# Fitting a nanobody to the Trp operon repressor

Our starting design was a nanobody of 121 residues, modelled with all three of its CDR loops and part of its framework resting against the bacterial Trp operon repressor. None of these binders was made or assayed, so every structure and every outcome here is a computed prediction.

The target sequence: MQTDYDDLIKIFTNITDEKSMKQLFEELFTAGEQKDFTLRWNLMKDLYRGIPQREIAANYKISLCKITRGSKILKQKGSYCRKILSDRYDDHLHI

The starting nanobody: QVQLQESGGGLVQAGGSLRLSCAASGRTDIIGTIGWFRQAPGTEREFVAAIKVLLGITYYADSVKGRFTISIDKAKNTVYLQMNSLKPEDTAVYYCAAINRYDERRRYEYWGQGTQVTVSS

Co-folded model of the target and the binder:
Amino acid sequence: MQTDYDDLIKIFTNITDEKSMKQLFEELFTAGEQKDFTLRWNLMKDLYRGIPQREIAANYKISLCKITRGSKILKQKGSYCRKILSDRYDDHLHI
Amino acid sequence: QVQLQESGGGLVQAGGSLRLSCAASGRTDIIGTIGWFRQAPGTEREFVAAIKVLLGITYYADSVKGRFTISIDKAKNTVYLQMNSLKPEDTAVYYCAAINRYDERRRYEYWGQGTQVTVSS
Repeated sequence: MQTDYDDLIKIFTNITDEKSMKQLFEELFTAGEQKDFTLRWNLMKDLYRGIPQREIAANYKISLCKITRGSKILKQKGSYCRKILSDRYDDHLHI
Repeated sequence: QVQLQESGGGLVQAGGSLRLSCAASGRTDIIGTIGWFRQAPGTEREFVAAIKVLLGITYYADSVKGRFTISIDKAKNTVYLQMNSLKPEDTAVYYCAAINRYDERRRYEYWGQGTQVTVSS
């Protein structure tokens, strides 16, 4: 038996085109929620690149608490966010 | 604008240990990643290890995992490569290199001069 959370995850994983995913994302989440998710991903990118936390906080006008949480996620063993960022921005492949 | 200076190379017997240092100076505030590379005669330069300066996340080539450890002393702007259980195939010139955290291309733009590591059997 699948939980309601697991059903939602399965729905997302079955969508493979950007247009359909964007439409569902915009129907399920408010504009404010969409902004928050986008902000969280952007700060994860800046953290991975090594932008100082104080600079990130100033640029996005957010609390250091949100940035510290992002750092913890990137440091966790098996972090999927880190895997995505490493695959995209893997520095040891660019000499 | 960023200068890197390696030190700590030398001659060591197989099974031995050596610690390399990479001292950064100049505009060290723009450094996002520091990495170590090595090149033996007649081969291409190869990746050894890297560290993300802000987060402390480390990456290692498979050939050195478990034997080499990269670390950073941010107060001294210095990155270390501790090399244990050295093998003759680790013989190479070791270079440190740095990536500008604001460079979208994320290339190793700054390079040191290199330090020789020779592992005798």

Residues are numbered sequentially along each chain, without an antibody numbering scheme.

The binder's CDR2 lay beside the target's Tyr48 and Gly50 and reached across to its Leu74, Lys75 and Arg82. CDR3 followed the target from Arg49 to Glu55 and also met its Tyr89, Asp91 and His92. The binder's framework aromatics, Phe37, Phe47 and Trp111, covered the target's tail at His92 and Ile95. Each variant was built from, and compared with, the best design so far, which we will call the incumbent.

## 1. L54E and Y102F

Together, L54E and Y102F rendered the binder less potent at binding the target in the prediction. The binder's Leu54 had rested against the target's Gly50, while its Tyr102 had hydrogen-bonded to the target's Glu55. The variant could not be placed reliably, so we had no new contacts to inspect. Either the added charge or the missing hydroxyl could have been responsible.

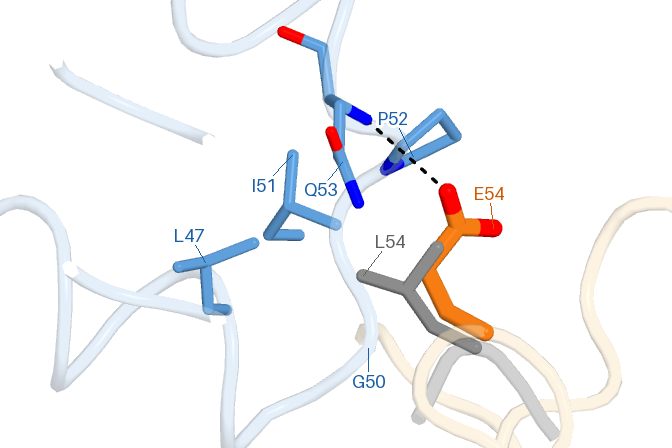
L54E is shown with the old side chain in gray, the new one in orange, and target residues Leu47, Gly50, Ile51, Pro52 and Gln53 in blue. In every panel, a dashed line is a polar contact in that particular model; some don't hold up in repeat predictions, and the text doesn't count them.

## 2. K52T, D103S and E104S

The sequence containing K52T, D103S and E104S was predicted to bind the target more loosely. The binder's Lys52 had formed a salt bridge with the target's Asp91, and its Glu104 another with the target's Arg49, which Asp103 only grazed. Small neutral side chains cannot form such ion pairs, but with three replacements and no dependable pose, we could not apportion the loss.

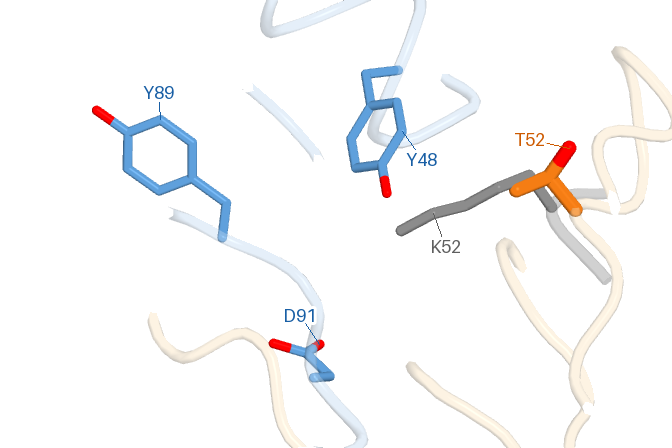
K52T is shown near the target's Tyr48, Tyr89 and Asp91.

## 3. L55F and Y102W

The predicted effect of L55F and Y102W on affinity was strongly detrimental. The binder's Leu55 had nestled against the target's Leu74 and Lys75, and its Tyr102 against Ile51 and Glu55. Both replacements added bulk, and tryptophan also lacks tyrosine's hydroxyl. Crowding was one possibility, though the model settled on no clear arrangement.

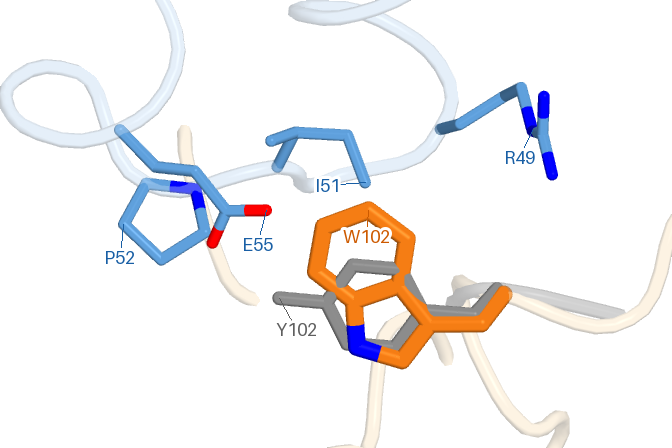
Y102W is shown with the target's Arg49, Ile51, Pro52 and Glu55, the variant overlaid on the earlier design's pose.

## 4. R101N

R101N left the binder's predicted potency about where it was. Like arginine, asparagine at this CDR3 position hydrogen-bonded through its backbone to the target's Arg49, and also bonded to the backbone of the target's Gly50. It no longer reached the target's Ile51 and Pro52, which suggested that the hydrogen bonds mattered more than a long side chain. The incumbent kept Arg101.

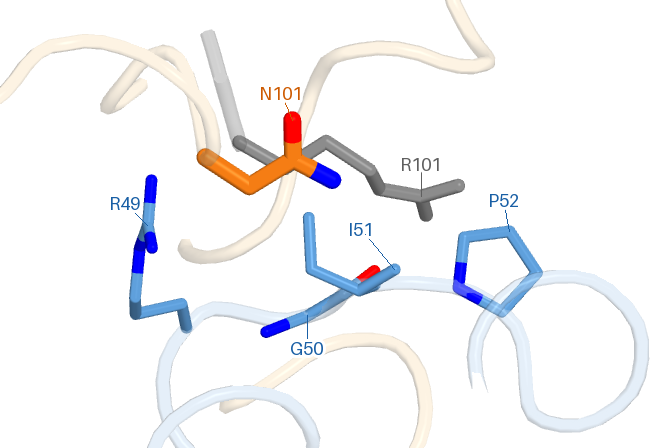
R101N is shown beside the target's Arg49, Gly50, Ile51 and Pro52.

## 5. K52L

The sequence containing K52L bound the target more tightly in the model. Leucine kept this CDR2 position's contact with the target's Tyr48 and gave up the salt bridge to the target's Asp91. Why might that help? A charged group pays to shed its water at an interface, and the salt bridge may not have repaid that cost, whereas leucine offers an aromatic ring a compact, nonpolar partner. This variant became the incumbent.

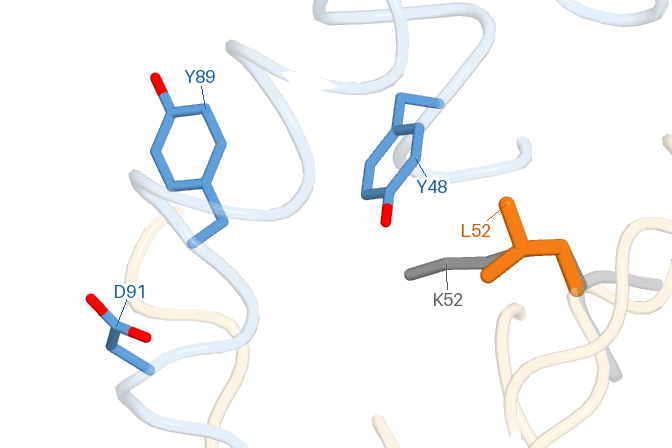
K52L is shown with the target's Tyr48, Tyr89 and Asp91.

## 6. L55A and Y59F

For L55A with Y59F, the computed effect on affinity was severely detrimental. The binder's Leu55 had lain against the target's Ser71, Leu74 and Lys75, and its Tyr59 had hydrogen-bonded to the target's Tyr48. One replacement removed most of a nonpolar side chain and the other a hydroxyl. No trustworthy pose emerged, and either loss might explain that.

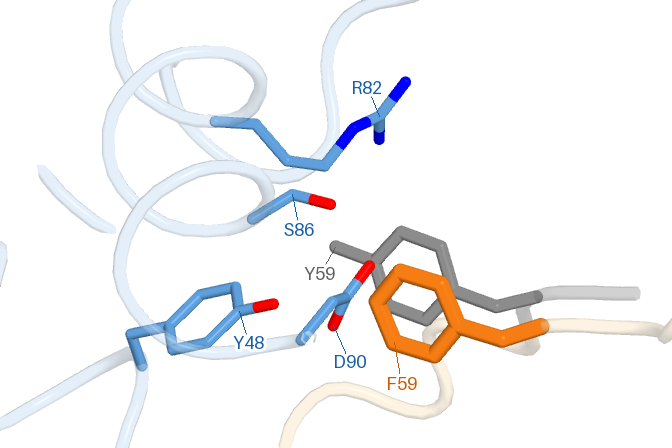
Y59F is shown among the target's Tyr48, Arg82, Ser86 and Asp90.

## 7. L54N and I57V

L54N and I57V rendered the binder more potent in the prediction. Where the binder's Leu54 had simply touched the target's Gly50, Asn54 hydrogen-bonded to its backbone. Glycine leaves its main chain accessible, so a small amide is a plausible partner. The binder's Val57 stayed against the target's Arg82 but lost Leu74, and its Glu104 let go of the target's Arg49. Neither replacement was tested alone, and both passed into the new incumbent.

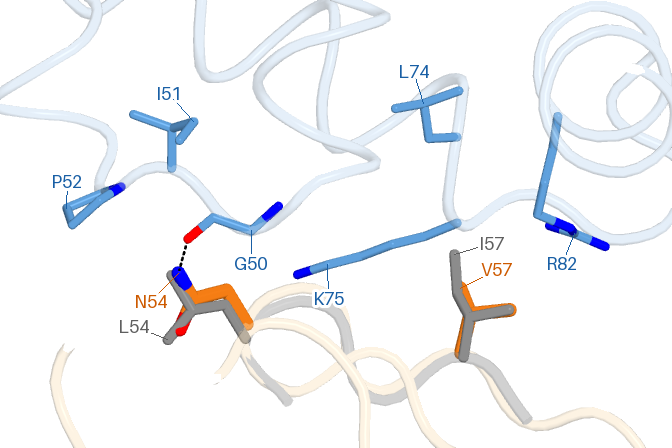
L54N and I57V are shown with the target's Gly50, Ile51, Pro52, Leu74, Lys75 and Arg82.

## 8. L55Y

The sequence containing L55Y was expected to bind the target far more loosely. This time the binder's position 55 changed alone, and the model could no longer place the nanobody with assurance. The site formed by the target's Ser71, Leu74 and Lys75 seemed to suit leucine's size and branching, a reading consistent with the earlier phenylalanine and alanine variants.

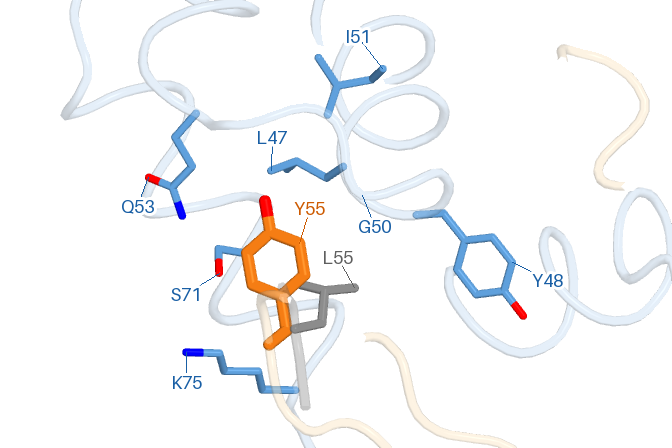
L55Y is shown with the target's Leu47, Tyr48, Gly50, Ile51, Gln53, Ser71 and Lys75.

## 9. R106T, Y108Q and E109A

The predicted effect of R106T, Y108Q and E109A on affinity was beneficial. The binder's Arg106 had leaned on the target's Tyr48 and Tyr89, while Thr106 merely brushed the target's His92. The binder's position 108 skimmed that histidine before and after, and position 109 had no lasting contact in either form.

The gains lay elsewhere: the binder's Tyr59 left the target's Ser86 for Ile95, and its Ile99 met the target's Leu93. Its Glu104 also drew near the target's similarly charged Asp46. Perhaps a slimmer CDR3 let the target's nonpolar tail settle better, though no single replacement could claim the credit. All three entered the incumbent.

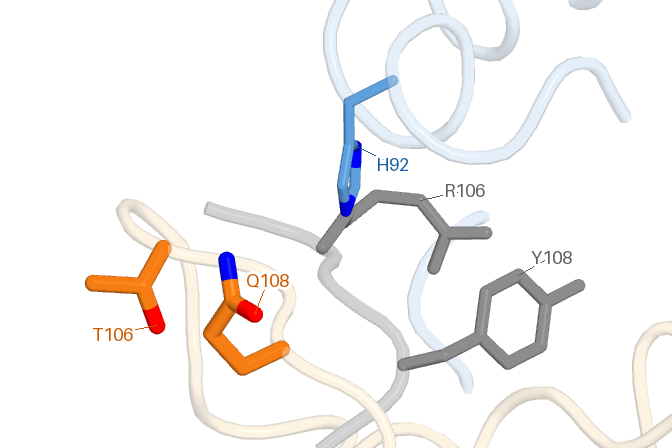
R106T and Y108Q are shown near the target's His92, with the old binder overlaid on the new pose.

## 10. L55R and R101F

L55R and R101F rendered the binder much less potent in the model, with no reliable pose. The first put a long, charged side chain where the binder's leucine had touched the target's Leu74 and positively charged Lys75. The second put a rigid ring where the binder's Arg101 had followed the target from Arg49 to Pro52. Either could have been a poor fit.

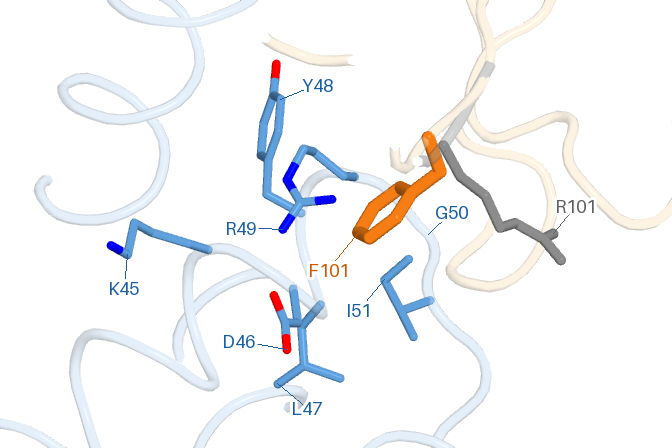
R101F is shown along the target's Lys45 to Ile51, the variant overlaid on the earlier design's pose.

## 11. R107T

The sequence containing R107T was predicted to bind far more loosely. In the incumbent, the binder's Arg107 lay against the target's Arg49, Tyr89 and His92. It formed a salt bridge with the target's Asp90, hydrogen-bonded to the backbone of Tyr89, and bonded through its own backbone to His92. Threonine sustained none of this, and the binder's Phe37 and Phe47 lost the target's Ile95 and His94, respectively. Arginine's reach and charge apparently helped hold this end of the target in place.

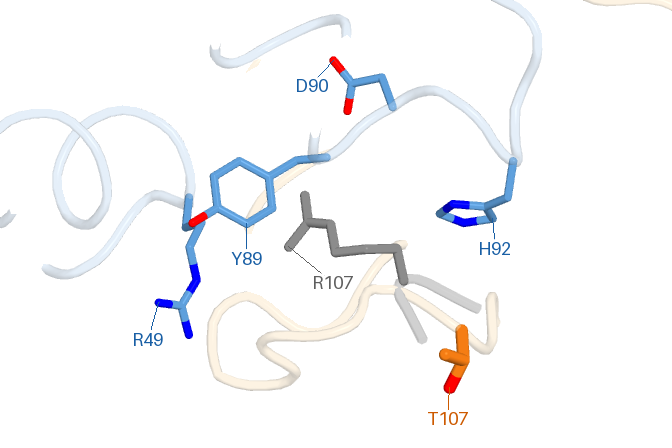
R107T is shown with the target's Arg49, Tyr89, Asp90 and His92.

## 12. L52F

The expected effect of L52F on affinity was strongly detrimental. Phenylalanine still touched the target's Tyr48, but the contacts around it shifted. The binder's Phe47 lost the target's His94 and Ile95, and its Tyr59 moved from Ile95 to His92. New contacts by the binder's Arg107 and Trp111 evidently did not compensate. Position 52 seemed to need a nonpolar side chain of moderate size.

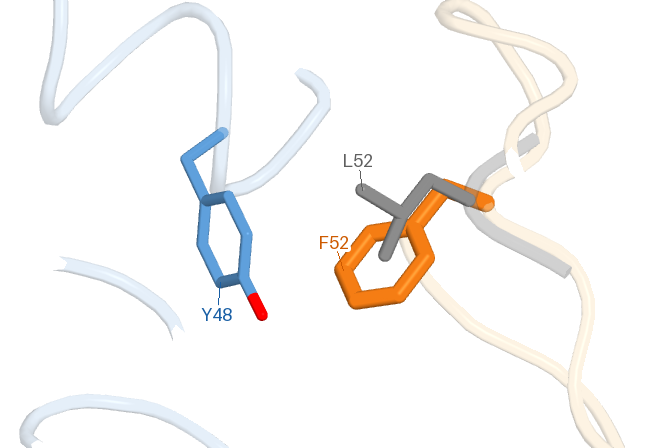
L52F is shown against the target's Tyr48.

## 13. Y102F

Y102F alone rendered the binder far less potent in the prediction. The binder's Tyr102 had rested on the target's Ile51 and hydrogen-bonded to its Glu55. Phenylalanine keeps the ring and removes only the hydroxyl, yet the model found no convincing placement. That pointed to the bond with the glutamate as an anchor, and may partly explain variant 1.

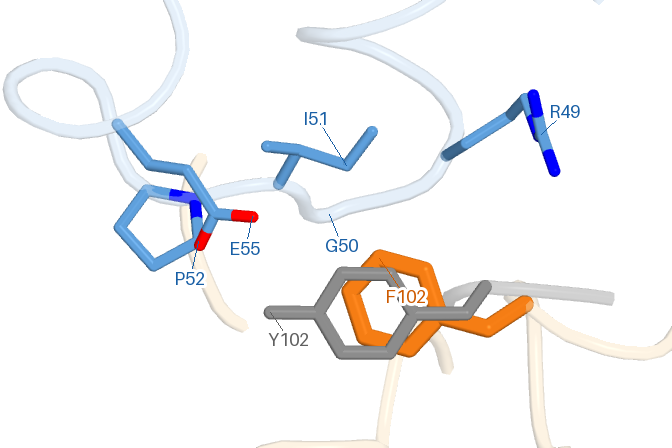
Y102F is shown with the target's Arg49, Gly50, Ile51, Pro52 and Glu55.

## 14. T106L and R107S

The sequence containing T106L and R107S bound much more loosely in the model. The binder's Leu106 made fuller contact than threonine had, reaching the target's His92 and Ile95. Its Ser107, however, kept none of arginine's network around the target's Tyr89 and Asp90. The resemblance to variant 11 made losing arginine the likely cause, although leucine may have contributed.

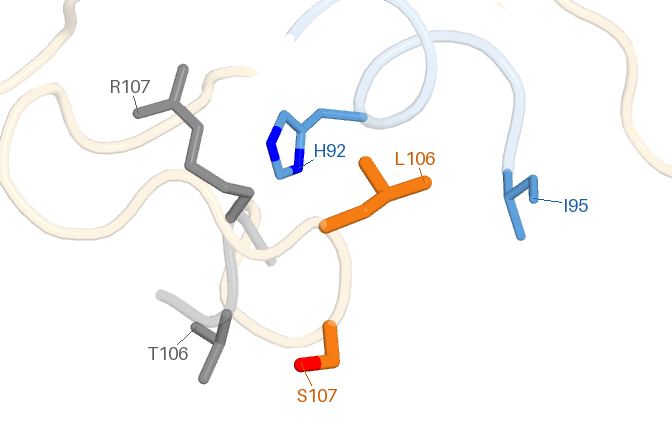
R107S and T106L are shown near the target's His92 and Ile95, with the old binder overlaid on the new pose.

## 15. A50V, Y102R and T106S

For A50V, Y102R and T106S, the computed effect on affinity was heavily detrimental. The binder's Arg102 formed a salt bridge with the target's Glu55 but lacked tyrosine's contact with Ile51, and its neighbor Arg101 lost the bond to the target's Gly50. The binder's Val50 touched the target's Ile95 less than alanine had, Ser106 drifted from the target's His92, and Phe37 and Phe47 lost contacts with the target's tail. Whichever replacement was responsible, a new salt bridge did not rescue the variant.

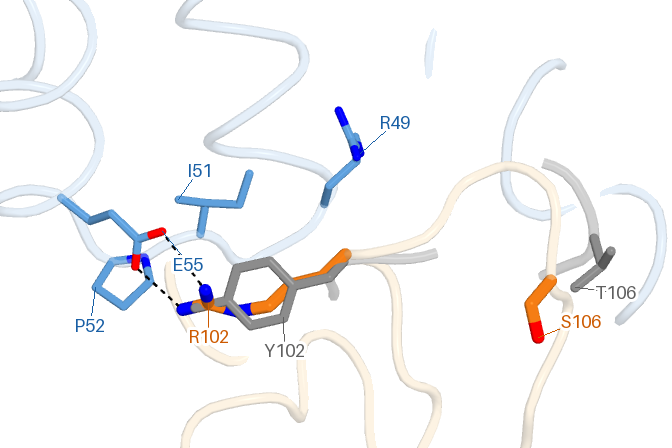
Y102R and T106S are shown with the target's Arg49, Ile51, Pro52 and Glu55.

## 16. T106A

T106A rendered the binder markedly less potent in the prediction. Threonine had only grazed the target's His92, and alanine actually gained a backbone hydrogen bond to it, so the local contacts did not explain the result. Farther off, the binder's Phe37 lost the target's Ile95, and its Arg101 lost the backbone bond to the target's Arg49. Threonine's branched side chain may have helped shape CDR3.

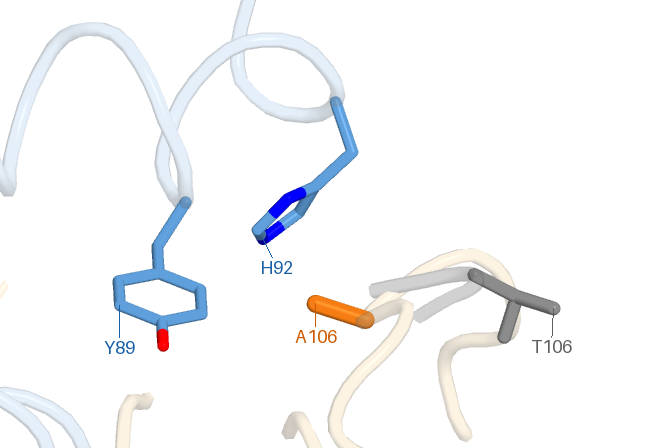
T106A is shown beside the target's Tyr89 and His92.

## 17. E104S

The sequence containing E104S was predicted to bind more loosely. In this incumbent, the binder's Glu104 again formed a salt bridge with the target's Arg49, while sitting near the target's Asp46. Serine removed the repulsion from Asp46 and still touched Arg49, but the ion pair was gone, as were some framework contacts with the target's tail. On balance, the acid seemed worth its awkward neighbor.

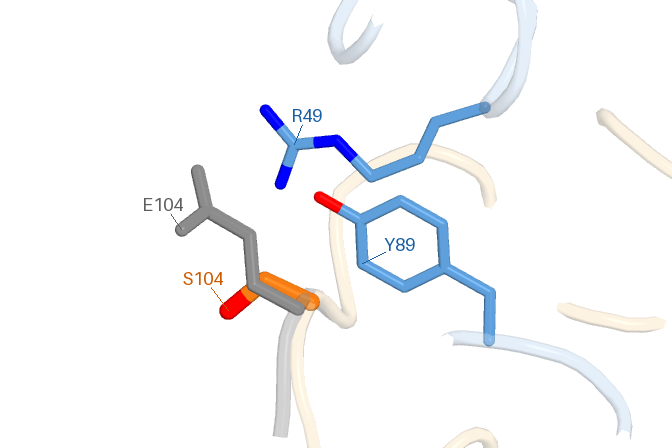
E104S is shown with the target's Arg49 and Tyr89.

## 18. L52F, L55V and Y102Q

The predicted effect of L52F, L55V and Y102Q on affinity was sharply detrimental, and the pose was unresolved. The replacements enlarged the binder's side chain facing the target's Tyr48, shortened the one facing Leu74, and removed the ring facing Ile51 and Glu55. L52F had already been costly alone, so the shares of the other two remained unknown.

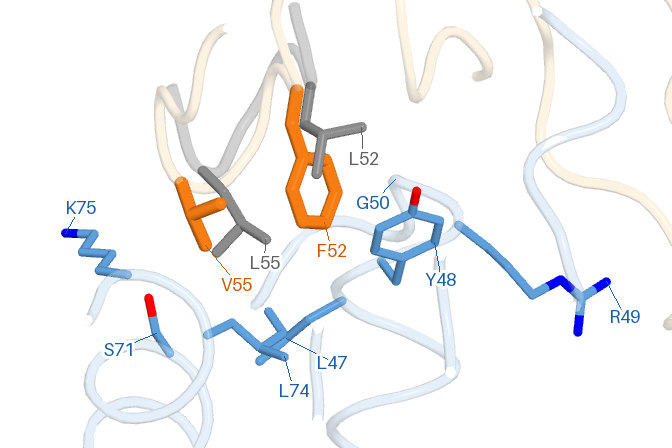
L55V and L52F are shown with the target's Leu47, Tyr48, Arg49, Gly50, Ser71, Leu74 and Lys75.

## What the target asks of a binder

The best design was variant 9, carrying K52L, L54N, I57V, R106T, Y108Q and E109A. It was predicted to bind far better than the starting nanobody, with a confidently modelled interface.

Its sequence: QVQLQESGGGLVQAGGSLRLSCAASGRTDIIGTIGWFRQAPGTEREFVAAILVNLGVTYYADSVKGRFTISIDKAKNTVYLQMNSLKPEDTAVYYCAAINRYDERTRQAYWGQGTQVTVSS

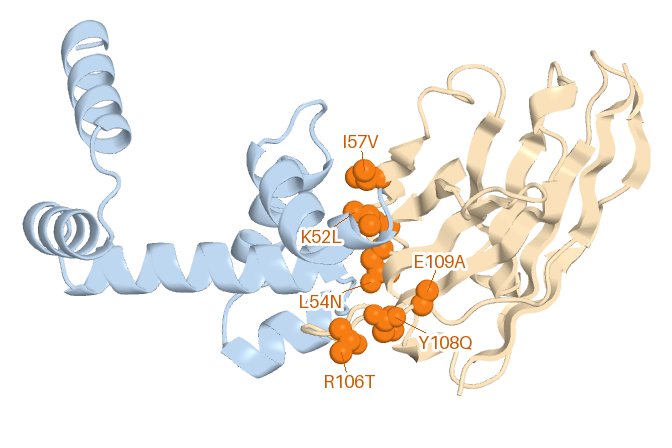
The final complex is shown with the target in pale blue, the binder in pale orange, and the side chains that differ from the start as orange spheres.

In the binder's CDR2, the predictions favored leucine at 52 against the target's Tyr48, and leucine at 55 against its Ser71, Leu74 and Lys75. Asn54, bonded to the target's Gly50 backbone, and Val57 were favored as a pair. The binder's Tyr59 hydrogen-bonded to the target's Tyr48 and Arg82, though its role was never isolated.

In CDR3, they favored tyrosine at 102 for the target's Ile51 and Glu55, glutamate at 104 for its Arg49, and arginine at 107 for its Tyr89, Asp90 and His92. The binder's position 101 accepted arginine or asparagine, both bonding to the target's Arg49 and Gly50, while 106 did best as threonine. The binder's Phe37, Phe47, Ala50 and Ile99 supplied a nonpolar bed for the target's tail, from Leu93 to Ile95.

The predictions argued against aromatic rings at the binder's positions 52 and 55, against removing the hydroxyl at 102, and against shortening 104, 106 or 107. Above all, they favored side chains that fitted their own sites while leaving the target's tail seated on the framework.